# Fitting a minibinder to an N-acetyltransferase domain-containing protein

How does a binder grip a surface made largely of small side chains? This site on an N-acetyltransferase domain-containing protein is mostly helical, with alanines, a proline, a valine and a leucine set among charged and polar residues. A 78-residue minibinder must bury the nonpolar surface while accommodating the charges. All structures and binding changes described here come from computation, not measurement.

Target sequence: MPDAASPVHLRDAELADLPAVVEIQTHYAHHTVTTFSEEPLSVAEWAQSHAEKRSAGHPFLLAEQDGVILGFAYAGHWRRKSAYRHTVEDTIYLRPGAEGRGVGRALLTELMTRREAAGHRQVIAVLTEDPSTRASYALHIKLGFTEVGRLAEVGVKRGQTLSTVLMQRSLGS

Starting binder: MSRSERRRAALLRVLGELLEAMQSSRDPDERAALRAFIEQVLKEEGTEIARRFLREFKENGRLSDRDFDEFRRKLGLN

Folding the sequences together gives this model.
């Protein structure tokens, strides 16, 4: 890996960052089963999603080093019914090759801190049951998530029948 | 290319994608919402970005004369 003299910096995503977000998501959408999305969102769709998150006060975080975006994370509504308003779902992606440098831990930790400060109480993560998500699963365990269920064979992608793993963590007191 | 220039180029790419989405929509309400969103972005990013958007996208044929005039008027630009 290149020299890491500069620290990894966390910040809010801006519109200008969205081409890099699309680049990262496209890798996973086209080449992995880690997301059930088979087609990435367009830059225009991400721009609208970004504006919605900003308007709702939902964090959309980036990790960068030396001008290179290494990953992103955001949290949004778990479900639409208003009774779920204190529960969010996290999403985190790392640029391929950025693994093992503490980037995922930094992003998810900051995301949790912001959600707790905003008065949210529960965080859900939904992961594909697959070797490619093993690192994400381990990261979530380390950050206090527990596995709360598995949904057997709920998806199909790249000719594979796929299950999901539901993980959950409480925020606050 | 400087970091500032890369940011501007990336932002213009985003604006171009929004414009294409607006022009290809068959839903008048969606078109109006996308136009309003483009206008908001151009106002927030400032005159330099807005003038560059208008010039480049008119010159490359991606912005009709009508849309060019409407964006220019809405933004208060010459």
């Amino acid at each position: 890996m290149p020299d890491a003299a500069s620290p990894v910096h966390l910040r809010d995503a801006e519109l200008a960052d969205l081409p890099a977000v699309v680049e990262i998501q496209t890798h996973y959408a086209h080449h992995t089963v880690t997301t059930f999305s088979e087609e990435p969102l367009s830059v225009a769709e991400w721009a609208q999603s970004h504006a919605e998150k900003r308007s709702a006060g939902h964090p959309f975080l980036l990790a960068e080093q030396d001008g290179v975006i290494l990953g992103f994370a955001y949290a949004g509504h778990w479900r639409r019914k208003s009774a779920y308003r204190h529960t969010v779902e996290d999403t985190i992606y790392l640029r391929p090759g950025a693994e093992g440098r503490g980037v995922g831990r930094a992003l998810l930790t900051e995301l949790m801190t912001r959600r707790e400060a905003a008065g949210h109480r529960q965080v859900i993560a939904v992961l594909t049951e697959d070797p490619s998500t093993r690192a994400s699963y381990a990261l979530h365990i380390k950050l206090g998530f527990t596995e709360v269920g598995r949904l057997a064979e709920v998806g199909v992608k790249r000719g594979q029948t796929l299950s999901t793993v539901l993980m959950q963590r409480s925020l606050g007191s | 290319m400087s970091r500032s220039e890369r940011r501007r180029a990336a932002l213009l790419r985003v604006l171009g994608e929004l414009l294409e989405a607006m022009q290809s929509s068959r839903d008048p309400d969606e078109r109006a919402a996308l136009r309003a969103f483009i206008e908001q972005v151009l106002k927030e990013e400032g005159t330099e970005i807005a003038r560059r958007f208008l010039r480049e996208f008119k010159e490359n044929g991606r912005l009709s004369d009508r849309d060019f005039d409407e964006f220019r008027r809405k933004l208060g630009l010459n």

At the start, binder helix 1 lies against the target's Ala16, Pro19, Val43, Ala44 and Ala47, while helix 2 covers the target's Leu15, Ala47, Gln48 and Ala51. Every edit is made to the binder.

## 1. Arg7→Tyr/Ala10→Leu/Glu17→Phe

If the starting design acquires Arg7→Tyr/Ala10→Leu/Glu17→Phe, which way does predicted binding move? Sharply downward.

In helix 1, Arg7 originally forms a salt bridge with target Glu14, Arg7 and Ala10 rest on target Ala16, and Glu17 meets target Val43. The variant cannot be placed reliably. Lost charge pairing or added bulk could be responsible, and the starting design stays.

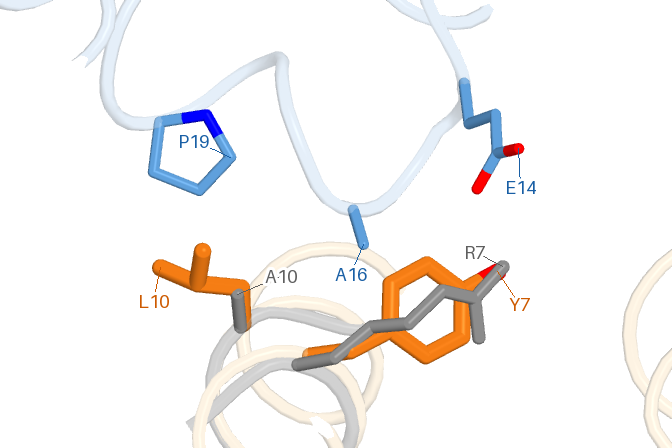
Arg7→Tyr and Ala10→Leu are laid onto the earlier pose, with old side chains gray, new ones orange, and target Glu14, Ala16 and Pro19 blue. Each close-up shows one of several predicted models, with close polar atoms joined by dashes; only those that persist from model to model count as bonds in the text.

## 2. Leu11→Ala/Val41→Ile/Arg66→Glu

Is Leu11→Ala/Val41→Ile/Arg66→Glu a tighter or looser binder than the starting design? Looser, by prediction.

Position 11 grazes target Leu15 and Ala16 before and after, position 41 stays against target Leu15, and position 66 in helix 4 has no lasting partner. Binder Arg7 even gains a salt bridge to target Asp17, though it also nears the positive target Arg11. The contacts do not clearly explain the loss.

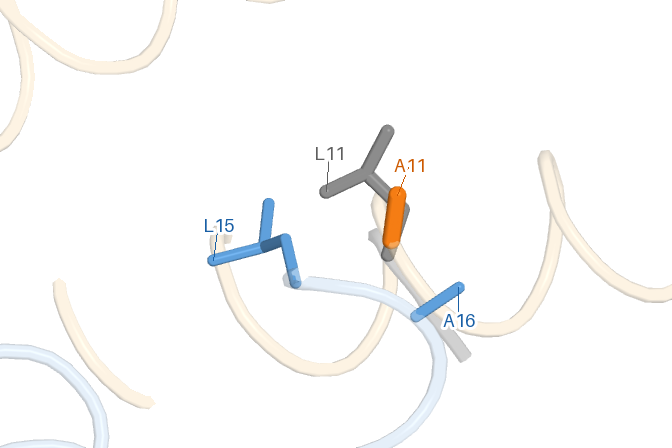
Leu11→Ala is shown beside target Leu15 and Ala16.

## 3. Ala10→Leu/Glu45→Gln

Does Ala10→Leu/Glu45→Gln improve binding? Yes, the prediction is an improvement.

Leu10 keeps alanine's contact with target Ala16 and also reaches target Pro19, plausibly burying more nonpolar surface. In helix 2, Gln45 brushes target Leu15, where glutamate had no steady contact. Binder Leu11 settles onto that same leucine, and binder Arg7 pairs with target Asp17 while approaching target Arg11. Neither edit can take sole credit, and both carry forward.

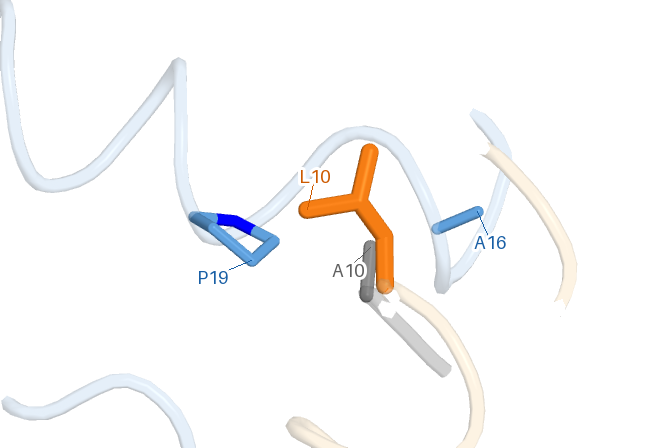
Ala10→Leu is shown with target Ala16 and Pro19.

## 4. Leu34→Val/Gln40→Val/Glu48→Asp

Does Leu34→Val/Gln40→Val/Glu48→Asp lose or gain affinity relative to the best design so far? It is predicted to lose a great deal.

Beforehand, Leu34 only skims target Gln48, and Gln40 and Glu48 of the binder make no steady contact. Afterward, no dependable pose emerges. Valine branches close to the backbone and suits helices poorly, so two new valines may unsettle helix 2.

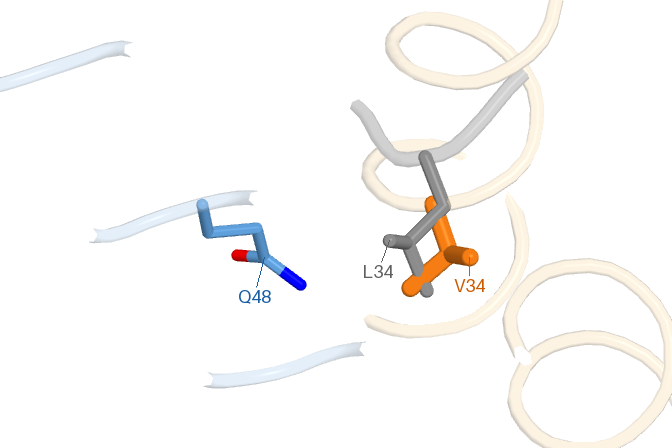
Leu34→Val is shown next to target Gln48.

## 5. Leu11→Ala/Asp29→Glu/Phe37→Ala

Would Leu11→Ala/Asp29→Glu/Phe37→Ala hurt how the binder sticks? Yes, it is predicted to hurt badly.

In the best design so far, Leu11 sits on target Leu15, Phe37 spreads across target Ala47, Gln48 and Ala51, and Asp29 has no stable partner. The variant's placement is uncertain, but cutting two large hydrophobic side chains back to methyl groups probably removes packing from both helices.

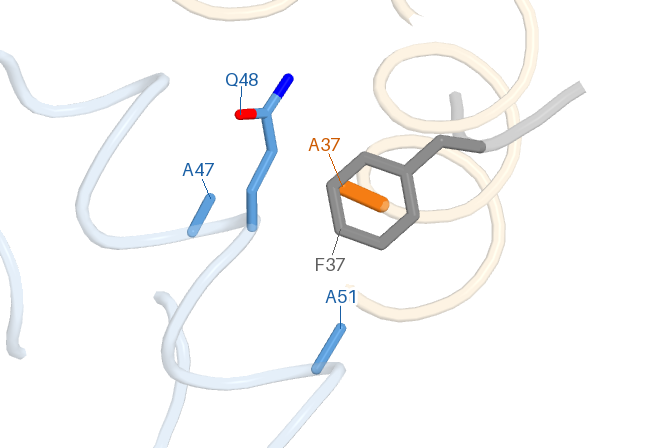
Phe37→Ala is shown with target Ala47, Gln48 and Ala51.

## 6. Arg13→Met/Glu20→Gln/Val41→Ile

If the best design so far acquires Arg13→Met/Glu20→Gln/Val41→Ile, which way does binding move? Upward, according to the prediction.

The partners are unchanged: position 13 lies on target Pro19, position 41 lies on target Leu15, and position 20 has none. Uncharged methionine may suit the proline ring better, and isoleucine may cover the leucine more fully. However, Ile41 also appears in the weaker design 2, so its own contribution is unclear. All three edits carry forward.

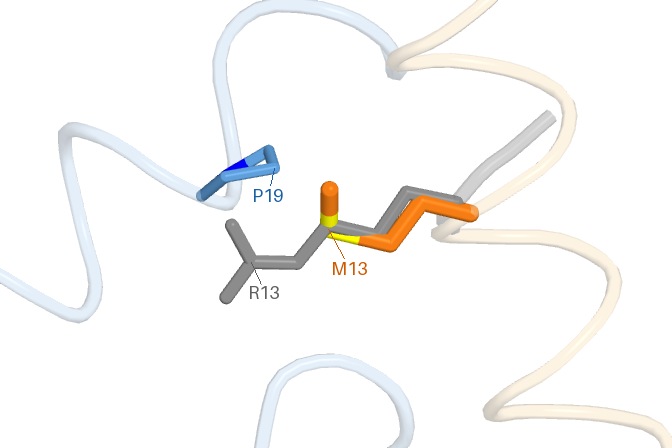
Arg13→Met is shown beside target Pro19.

## 7. Arg7→Tyr/Phe37→Tyr

Is Arg7→Tyr/Phe37→Tyr tighter or looser than the best design so far? Much looser, as modelled.

Tyr7 still touches target Ala16 but gives up arginine's salt bridges to target Glu14 and Asp17. Tyr37 keeps the ring's contacts and adds a hydrogen bond to the backbone of target Ala47, while binder Val14 gains target Leu15. The lost charge pairs seem the likelier cause, although neither edit is tested alone.

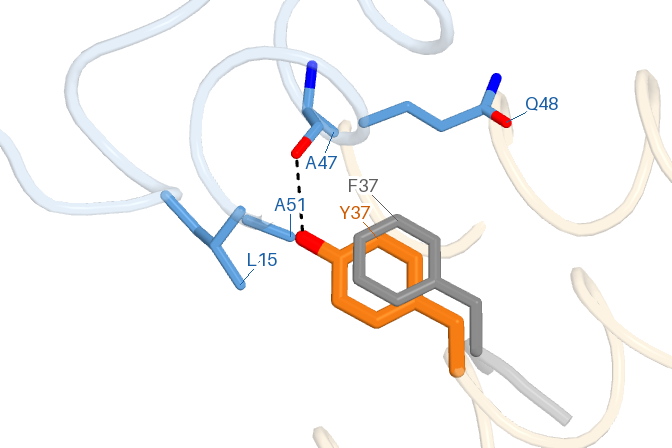
Phe37→Tyr is shown among target Leu15, Ala47, Gln48 and Ala51.

## 8. Leu34→Val/Glu44→Asp

Is Leu34→Val/Glu44→Asp an improvement? No, it is a predicted regression.

Both edits lie in helix 2. Position 34 grazes target Gln48 either way, but Asp44 loses the salt bridge that Glu44 makes with target Arg54. Aspartate has the same charge on a side chain one carbon shorter, which suggests that reach matters here.

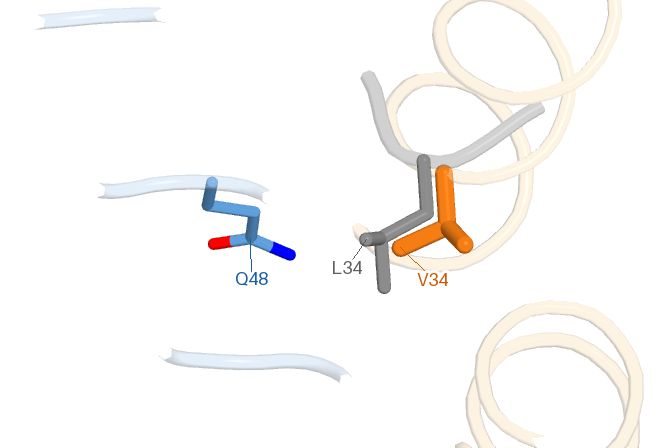
Leu34→Val is shown with target Gln48.

## 9. Ala21→Lys/Leu34→Val

Does Ala21→Lys/Leu34→Val gain or lose affinity? Computed affinity falls steeply.

In helix 1, Ala21 only brushes target Ala44, whereas Lys21 presses against it. Val34 keeps a light touch on target Gln48. More contact need not be better: a long, charged side chain may crowd this spot, and valine may add a cost of its own.

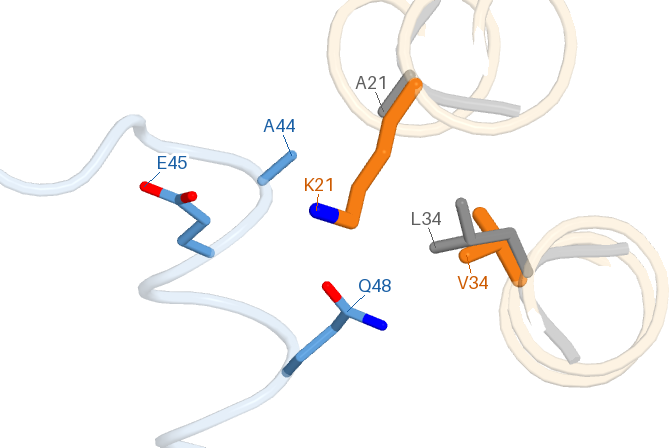
Ala21→Lys and Leu34→Val are shown with target Ala44, Glu45 and Gln48.

## 10. Leu10→Phe/Leu34→Phe

Would Leu10→Phe/Leu34→Phe weaken the binder's hold? Yes, a severe loss is predicted.

Leu10 fits against target Ala16 and Pro19, and Leu34 just reaches target Gln48. With both changed to phenylalanine, no trustworthy pose is found. A rigid ring may be too bulky at either position, even though it preserves nonpolar character.

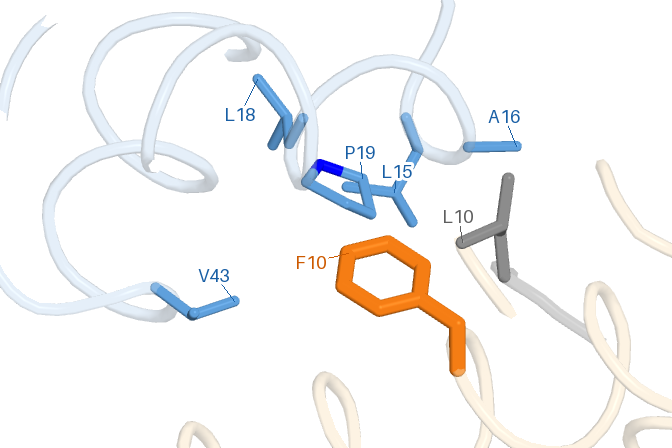
Leu10→Phe is shown amid the target's Leu15, Ala16, Leu18, Pro19 and Val43.

## 11. Arg26→Asp/Leu34→Val

If the best design so far takes on Arg26→Asp/Leu34→Val, where does binding go? It is expected to go down.

Loop position 26 has no lasting target contact with either charge, and position 34 still skims target Gln48. The contacts leave this result unexplained. Every design containing Val34 fares worse, which hints at a cost to helix 2, but that edit never appears alone.

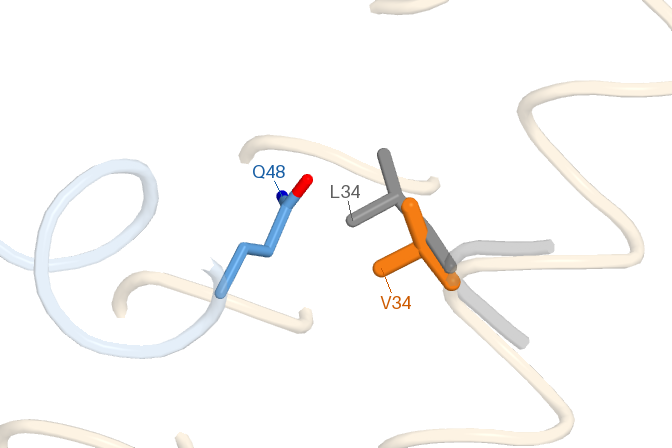
Leu34→Val is shown alongside target Gln48.

## 12. Phe37→Ala/Glu44→Asp

Does Phe37→Ala/Glu44→Asp bind more tightly or more loosely? Far more loosely, by prediction.

Ala37 loses the ring's packing against target Ala47, Gln48 and Ala51, and Asp44 reduces the salt bridge with target Arg54 to a glancing touch. Helix 2 thus appears to give up both a broad nonpolar contact and a charged anchor.

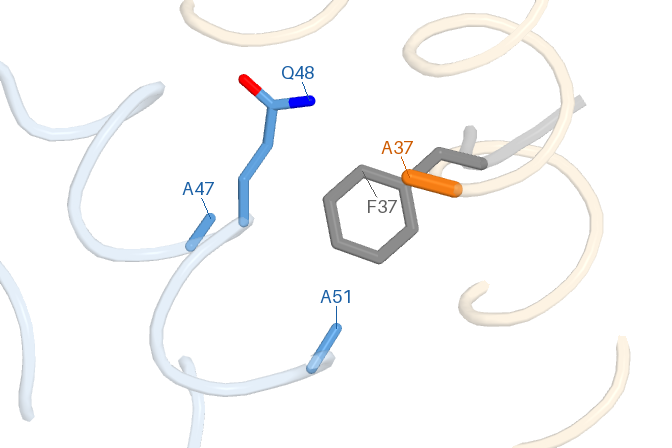
Phe37→Ala is shown opposite target Ala47, Gln48 and Ala51.

## 13. Ala21→Lys/Glu44→Asp

Does Ala21→Lys/Glu44→Asp improve on the best design so far? No, modelled binding is much worse.

Lys21 turns alanine's light contact with target Ala44 into packing and forms a salt bridge with target Glu45. Meanwhile, Asp44 lets go of target Arg54. The new charge pair apparently cannot offset the lost one, any crowding by lysine, or both.

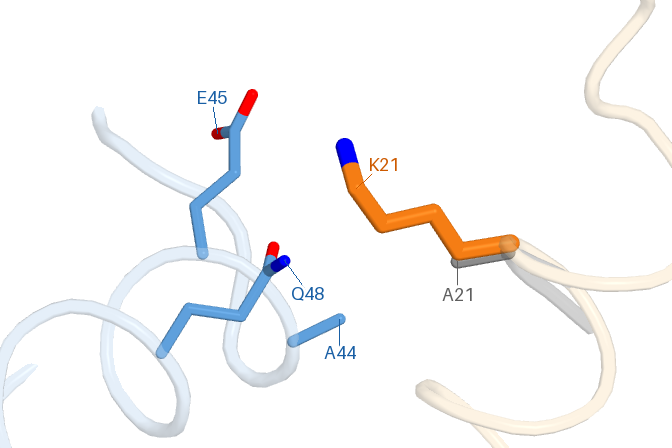
Ala21→Lys is shown with target Ala44, Glu45 and Gln48.

## 14. Ala21→Lys/Phe37→Ala/Arg62→Gln

Is affinity lost or gained with Ala21→Lys/Phe37→Ala/Arg62→Gln? A large loss is predicted.

Before the edits, Ala21 grazes target Ala44, Phe37 covers target Ala47, Gln48 and Ala51, and the loop residue Arg62 has no steady partner. The variant cannot be positioned with confidence. Added bulk at 21 and a missing ring at 37 are both plausible causes, consistent with earlier designs.

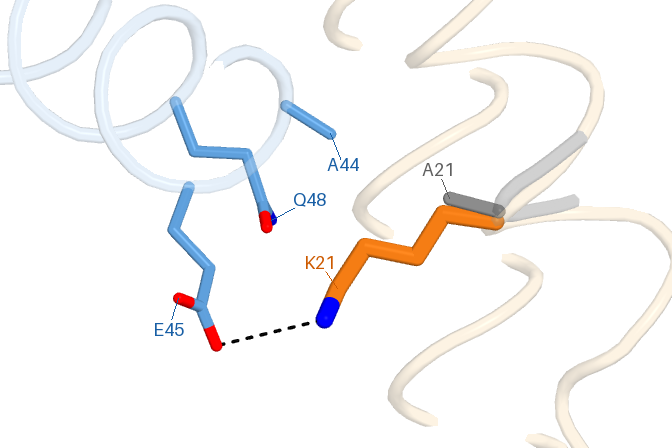
Ala21→Lys is shown near target Ala44, Glu45 and Gln48.

## 15. Gln40→Val/Glu44→Asp

Would Gln40→Val/Glu44→Asp hurt binding? Yes, it is predicted to hurt greatly.

Asp44 again loses the salt bridge to target Arg54, while position 40 makes no stable contact before or after. The contacts do not explain why the drop exceeds that of design 8. Valine at 40, also present in design 4, may weaken helix 2.

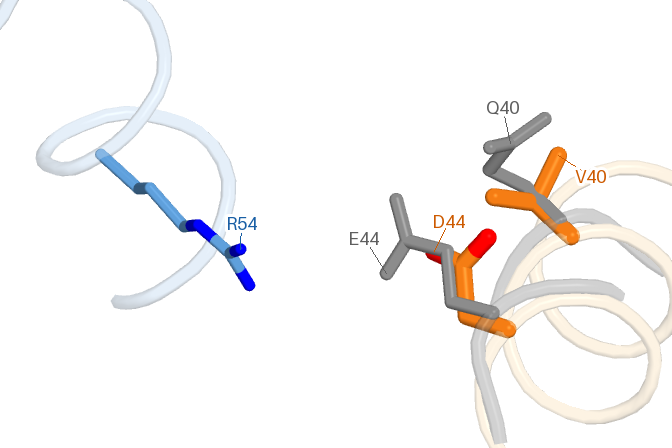
Glu44→Asp and Gln40→Val are shown with target Arg54.

## What this target wants from a binder

Design 6 is the best overall, with a confidently modelled interface and far better predicted binding than the start. It carries Ala10→Leu/Arg13→Met/Glu20→Gln/Val41→Ile/Glu45→Gln.

Final binder: MSRSERRRALLLMVLGELLQAMQSSRDPDERAALRAFIEQILKEQGTEIARRFLREFKENGRLSDRDFDEFRRKLGLN

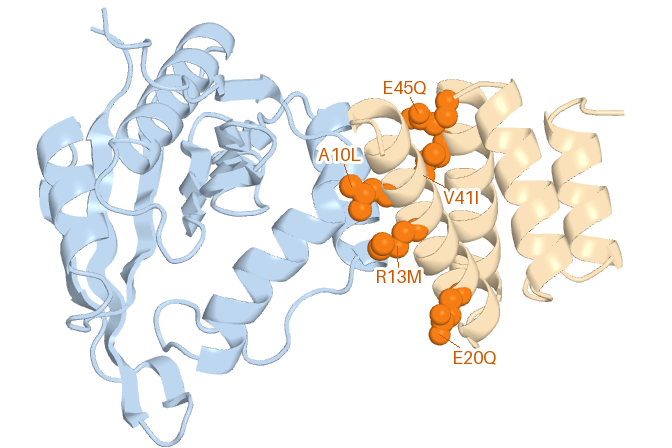
The final complex is shown with the target pale blue, the binder pale orange, and side chains that differ from the start as orange spheres.

The predictions favor medium-sized nonpolar side chains over the target's Leu15, Ala16 and Pro19, supplied by binder Leu10, Leu11, Met13, Val14 and Ile41. Binder Val14, Glu17 and Leu18 extend the packing across target Val43, Ala44 and Ala47. At binder position 37, they favor a phenylalanine ring spanning target Ala47, Gln48 and Ala51.

They also favor long, charged side chains around this patch: binder Arg7 for target Glu14 and Asp17, and binder Glu44 for target Arg54. Binder Arg3 pairs with target Glu64 as well, though no edit tests it.

Because edits always come in groups, the cautions are inferences. The predictions disfavor tyrosine at binder position 7, alanine at 11 or 37, lysine at 21, aspartate at 44, valine at 34 or 40, and phenylalanine at 10 and 34 together.